Fitting a minibinder to an ABC transporter substrate-binding protein

This site poses a problem of mixed chemistry. Aliphatic and aromatic side chains offer a broad surface to bury, but arginines, glutamates and glutamines lie close by, and a binder must cover the first group without stranding the second. The target is a gammaproteobacterial ABC transporter substrate-binding protein, and the binder is a helical protein of 70 residues.

Target sequence: RKLAQLTGTQPRLAILERRYQEQIKQLKAMVNPPQYSVSVIQANNGKVTVHHSYHALGRVLRDAGFRFPPLIERIPDGQRIDVSSEQLPELDADFVFATWRSDTGGKPQDELQAMEGVMPGWCDFMRACRTGHYILLPREEV

Starting binder: QINPALLEVLIYLLSRNESRIEKAADDDDDDDEEEEEKEEEIFQELIEKAQKNPNIPPPEFFELFKALLR

This is the structural model for those sequences.
């Protein structure tokens, strides 16, 4: 009895896993993810890094059933590539998630500035930006 | 069709939960458990409100939650 209480970490993990799966089901019912495409990007040093599946965020988006642009789907599982300004339109989607570095004292605006370094006026060339579907998330928390 | 602010919050909260699962080697930190329960409450409230009005979360609730994101 007391020994079972001392090993309570397995029940806690099961709670988190059940909660995650229920949240995924609720999201899918609400927004119908297969109708929409998404990208996850990190702008840095004049280029954009994209992963096939970026950490927990990428896992969530794939488990939910959102679609990804062909360029991202061609990246081997577990891998990433760097994309230059010429390929930026291939990263456009119904929603674009961009991450900024909070662990180095960064702010969300630093990501927007990094994108200007990739392509001045980039927002004009990305429908997700023009429609207000460019979503900034803290990199170290996703 | 989808409110991007709503999507931001739901995806963020899901991502934090997945990250906790990935780290599941784990930690019985009471601060983490309290944060987990608070985030679950927020997630469920957003789902419920969006089912009633899928376009707009309440402005005051959304602003408070954005502070938690940062």

All structures and outcomes here are computed, with a prediction model's score standing in for an assay. Each mutant is built on the best design so far, called the baseline, and is compared with it. Replacements always refer to the binder.

Q1M/E18R/E40D/I47E alters the N-terminus and two helices. Q1 grazes target Y36, E18 pairs with target R59, E40 bonds to target R19 and Q23, and I47 rests on target Q26 and M30. The mutant is expected to reduce affinity. M1 gains packing and R18 pairs with target E17, but R18 also lies near the positive R59, D40 and E47 make no steady contact, and the binder shifts. Weaker anchoring of helix 2 may contribute, though no replacement is tested alone.

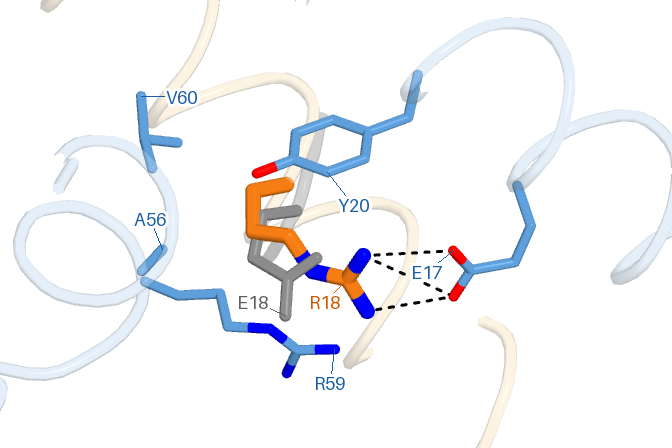
E18R with target E17, Y20 and R59; in the close-ups, old side chains are gray, new ones orange and target residues blue. Dashes in these pictures mark polar contacts in a single prediction; the discussion ignores those that don't recur across predictions.

In E22F/A24Q/E36D/E40Q, the old residues meet target A56 (faintly), L13, R12 and L16, and R19 and Q23, respectively. The combination is inferior by the score. F22 finds almost nothing to pack against, Q24 adds a hydrogen bond to target R12, and D36 keeps its salt bridge. Neutral Q40 still bonds to target Q23 but cannot form an ion pair with R19, one plausible cost.

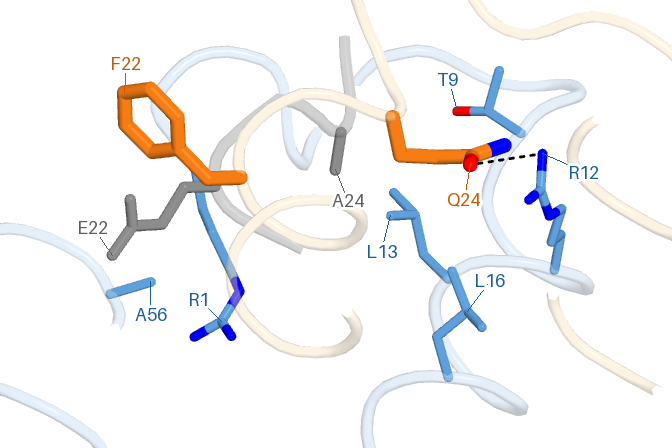
A24Q and E22F with target R1, R12, L13 and A56.

L7F/S15K/E33V/F43R changes L7, which lies against target F95 and F97; S15, against V142; E33, barely in reach of R12; and F43, against Q23 and Q26. It is computed to be strongly unfavorable, and no reliable binding pose emerges. Enlarging two packed residues and swapping an aromatic ring for a charge could each spoil the fit, but there are no contacts to tell these possibilities apart.

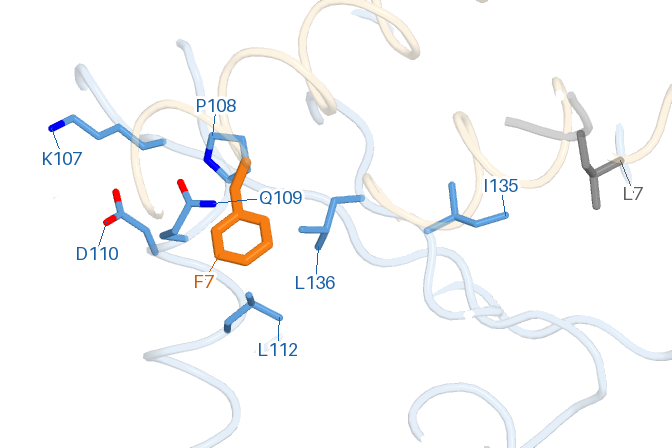
L7F, laid onto the baseline pose, with target L112, I135 and L136.

E8Q turns an acid that packs on target I135 into an amide of similar size. This is expected to enhance affinity. Q8 keeps the packing and adds a hydrogen bond to the backbone of target L136, while binder L7 now reaches I135 too. An amide can donate a hydrogen bond, which a carboxylate cannot, and it probably costs less to desolvate beside a hydrophobic strand. E8Q joins the baseline.

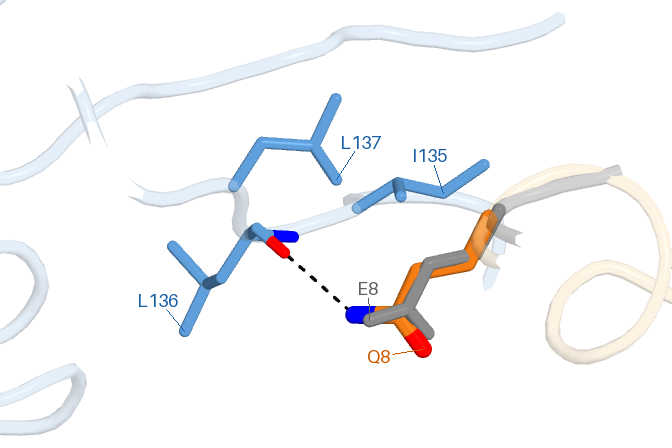
E8Q with target I135, L136 and L137.

D27Y puts an aromatic ring at a loop position with no steady target contact. Predicted affinity is essentially unchanged, and the baseline keeps D27. The tyrosine finds no lasting partner either, which suggests that this position contributes little to the interface.

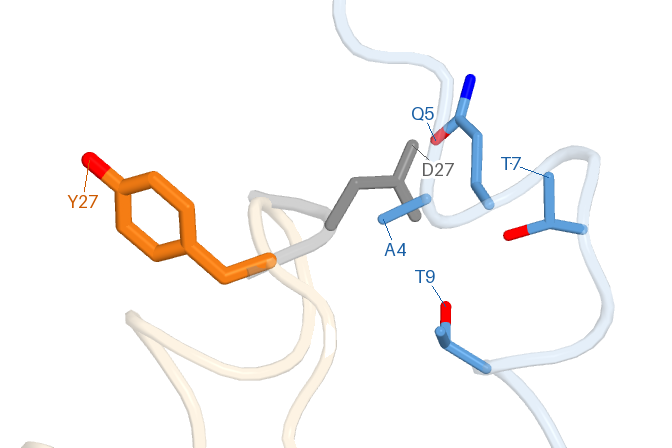
D27Y with target A4, Q5, T7 and T9.

Q8R substitutes a long, positive side chain for the glutamine that engages target I135 and L136. The score places it below the baseline. R8 preserves both the packing and the backbone hydrogen bond, although binder L7 loses touch with I135. The hydrogen bond alone therefore seems insufficient, and the size or neutrality of glutamine probably matters as well.

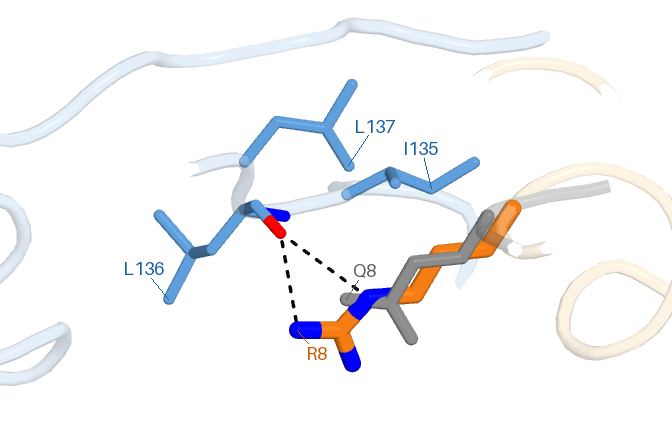
Q8R with target I135, L136 and L137.

Y12L removes a ring that packs on target L137, P138 and E141 and hydrogen-bonds to E141. The replacement is computed to be unfavorable. L12 touches only P138. Leucine is hydrophobic, but it apparently lacks the reach to cover this patch, and it has no polar group to offer the glutamate.

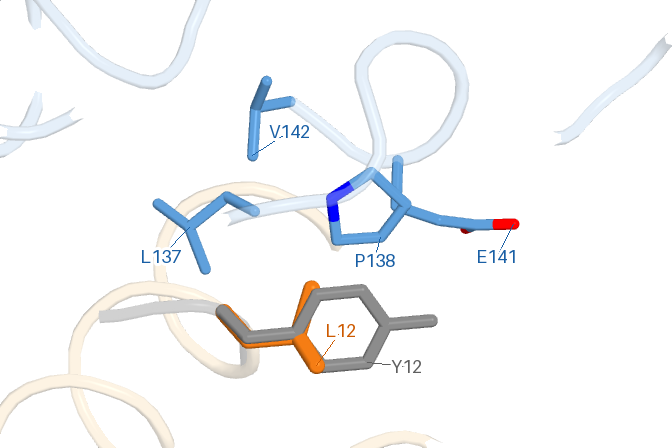
Y12L with target L137, P138, E141 and V142.

S15A/E36D/Q44N/L69I makes four conservative changes. S15 touches target V142, E36 pairs with target R12 and R19, Q44 hydrogen-bonds to target Q26, and L69, in helix 3, packs on target W100 and P138. Lower affinity is expected for this mutant. A15 adds contact with target A56, but D36 lets go of R19, N44 scarcely reaches Q26, and I69 has no steady partner. Small losses of reach may add up even when chemical character is preserved.

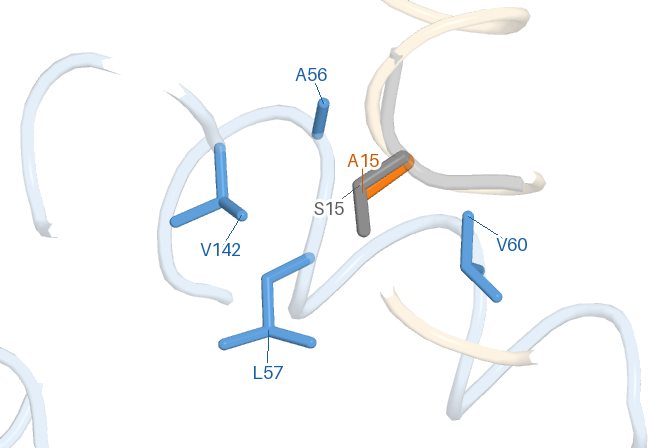
S15A with target A56, L57, V60 and V142.

In P4S/L7F/E22Y/Q51F, P4 starts out against target H133 and L7 against target F95, F97 and I135, while E22 and Q51 only brush the target. The result is far inferior by the score, with no dependable pose. Both mutants containing L7F fare this way, so phenylalanine may be too bulky there. Each carries three other replacements, however, which leaves the cause unsettled.

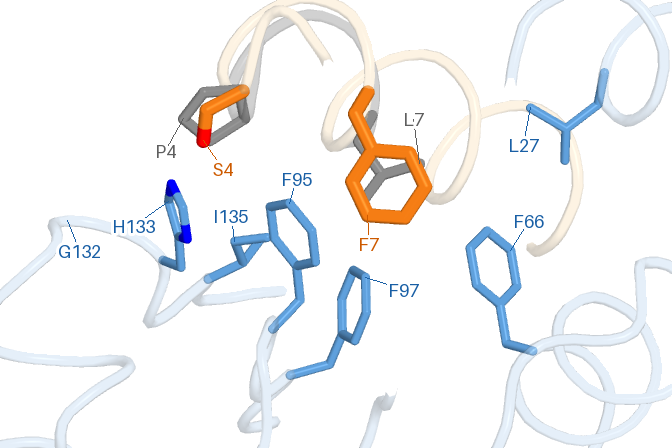
L7F and P4S with target F95, F97, H133 and I135.

A24G/A25D/F43L/I47V changes two alanines near target L13, along with F43 and I47, which together cover target Q23, Q26 and M30. A large drop in affinity is predicted, and the binder cannot be placed with confidence. Glycine may loosen the end of helix 1, and the smaller hydrophobic residues may leave helix 2 poorly packed, but neither idea can be checked without a pose.

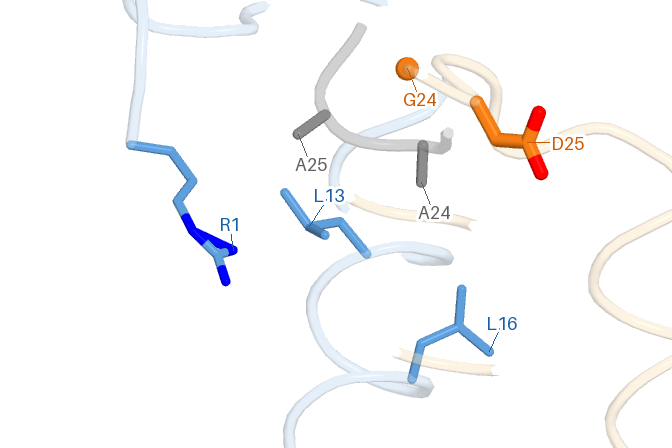
A25D and A24G, laid onto the baseline pose, with target R1, L13 and L16.

I2M/L14Q/E18R/E36R involves I2, on target V31, Y36 and F95; L14, nestled among target Y20, Q23, I24, L27 and V60; and two glutamates paired with target arginines. The mutant is computed to be highly unfavorable. M2 keeps the same partners, but Q14 retains only Q23 and V60. R18, despite pairing with target E17, sits near R59, and R36 faces target R19. Lost hydrophobic burial and repulsion between like charges probably act together.

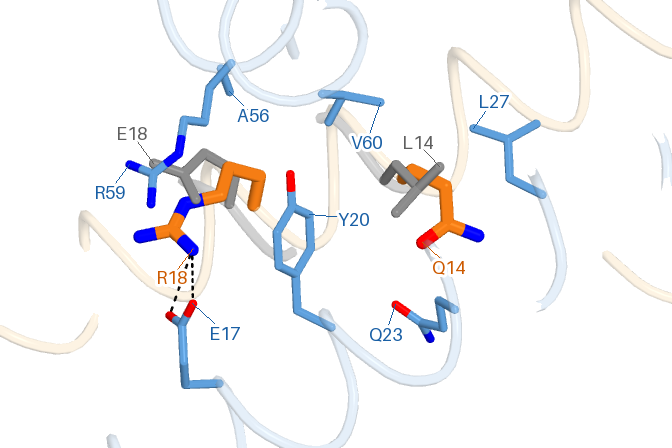
E18R and L14Q with target E17, Y20, Q23, L27, R59 and V60.

Q8D places a short acid where glutamine packs on target I135 and bonds to the L136 backbone. It is expected to reduce affinity sharply, and the prediction yields no trustworthy pose. Aspartate restores the negative charge of the original glutamate, has less reach and cannot donate a hydrogen bond. Taken together, the four residues tried here suggest a preference for a neutral donor of moderate length.

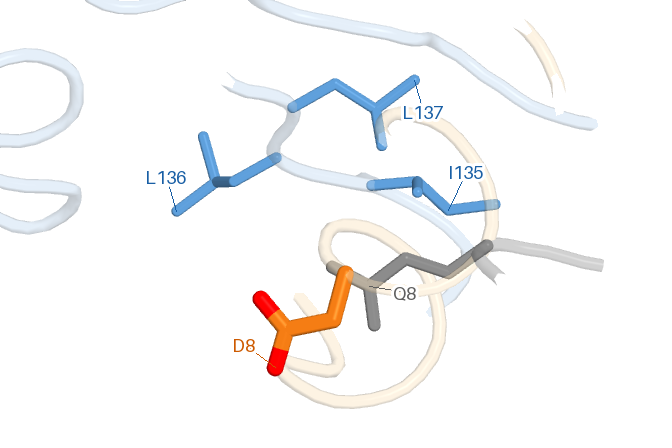
Q8D, laid onto the baseline pose, with target I135, L136 and L137.

D32F replaces a loop aspartate that only skims target R12. By the score, it is much inferior to the baseline. F32 does pack on target R12, I15 and L16, but at the far side of the site binder P4 leaves target H133 and binder R16 loses its salt bridge to target E141. The new patch may pull the binder out of register, so a local gain in contact need not help the whole interface.

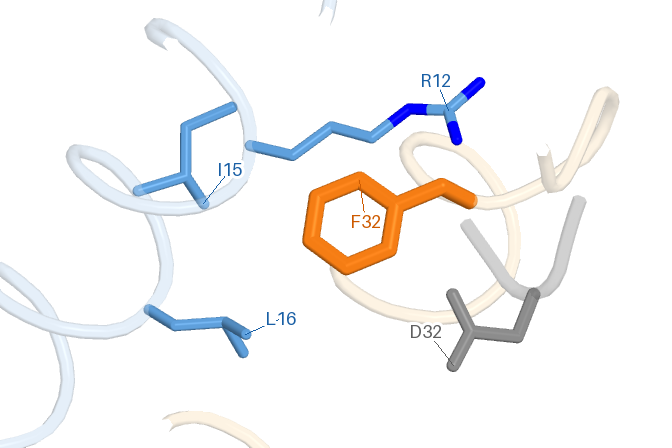
D32F with target R12, I15 and L16, the baseline binder being laid onto the new pose.

N17L/E18M/D27G/L64I changes N17, which lightly touches target R19, Y20 and Q23, and E18, which packs on target Y20 and A56 and pairs with R59. D27 and L64 have no steady target partners. This combination is computed to be favorable. L17 packs on target L16, R19 and Y20, and M18 keeps the packing of E18 without its salt bridge, while G27 and I64 stay clear of the target. Better nonpolar coverage around Y20 is a likely explanation, though no single replacement can be credited. All four enter the baseline.

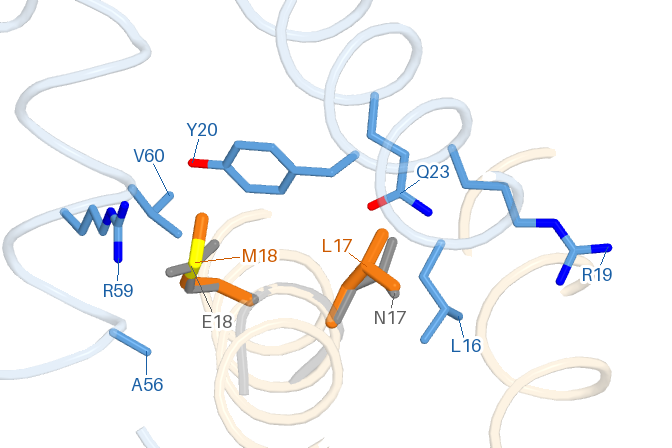
E18M and N17L with target L16, R19, Y20, A56 and R59.

E36D, now on its own, shortens the acid that bridges target R12 and R19 and packs on L16. The score is about level with the baseline, which retains E36. D36 holds R12 and L16 but releases R19, and binder D29 picks up a salt bridge to R12. Neighboring acids appear able to compensate, which hints that other replacements account for the decline of the earlier mutants containing E36D.

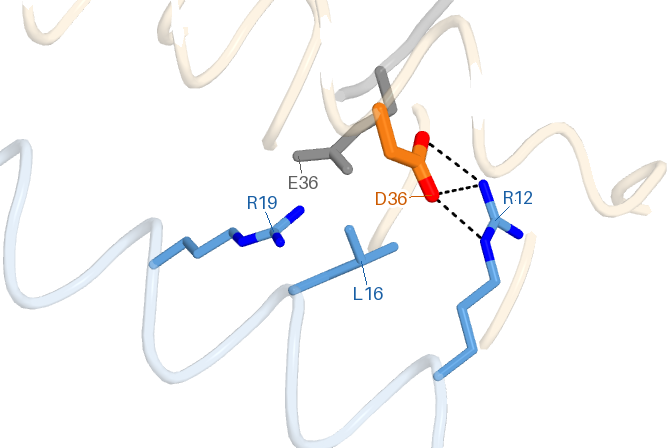
E36D with target R12, L16 and R19.

Y12H puts a smaller ring in place of the tyrosine that covers target L137, P138 and V142 and bonds to E141. The replacement is expected to reduce affinity. H12 keeps the hydrogen bond but no longer reaches V142, and binder F65 and L69 lose contact with target L137 and W100, respectively. Read alongside Y12L, this suggests that a large aromatic surface matters here in addition to a polar tip.

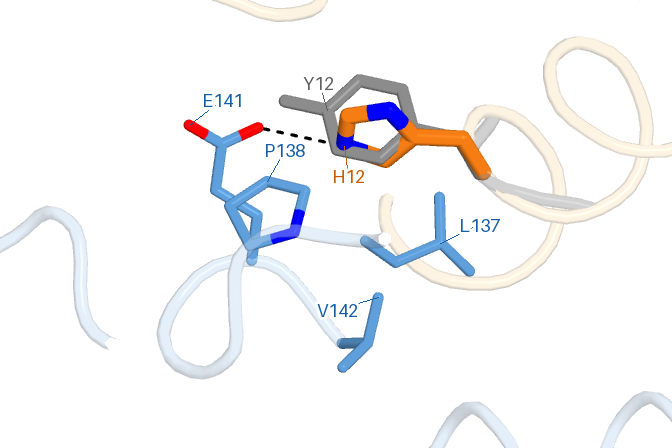
Y12H with target L137, P138, E141 and V142.

The best design is therefore E8Q/N17L/E18M/D27G/L64I, which is far superior to the start by the score and has a confidently predicted interface.

Final binder: QINPALLQVLIYLLSRLMSRIEKAADGDDDDDEEEEEKEEEIFQELIEKAQKNPNIPPPEFFEIFKALLR

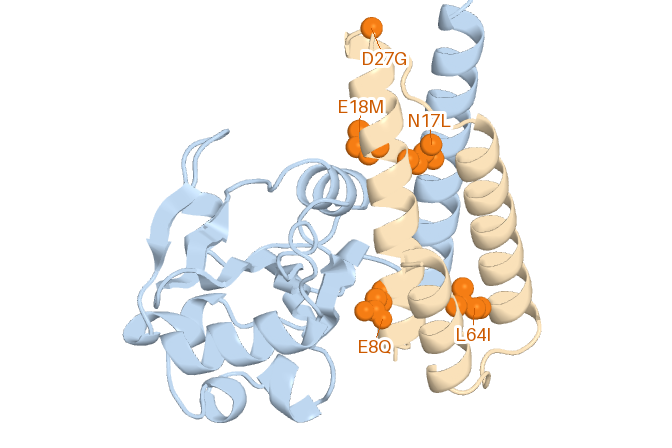
The final complex, with the target in pale blue, the binder in pale orange and side chains that differ from the start as orange spheres.

The predictions favor a binder whose first helix carries the hydrophobic interface. Binder I2, L7, L10, I11 and L14 supply aliphatic packing across target L27, V31, V60, L61, F95 and F97. The clearest preferences, each supported by single replacements, are for glutamine at position 8, beside target I135 and the L136 backbone, and tyrosine at position 12, beside target P138 and E141. Nonpolar residues at 17 and 18 appear to suit target Y20, although they are tested only in combination.

Around this core, the favored design keeps acids at binder positions 36 and 37 facing target R12 and R19, polar E40 and Q44 reaching target Q23 and Q26, and hydrophobic side chains at 43, 47, 65 and 69. Position 27 is tolerant, and 36 accepts either acid. The predictions argue against a charge at 8, a smaller residue at 12 and phenylalanine at 32. With less certainty, they also discourage added bulk at 7, a polar residue at 14, and arginines that face the target's own.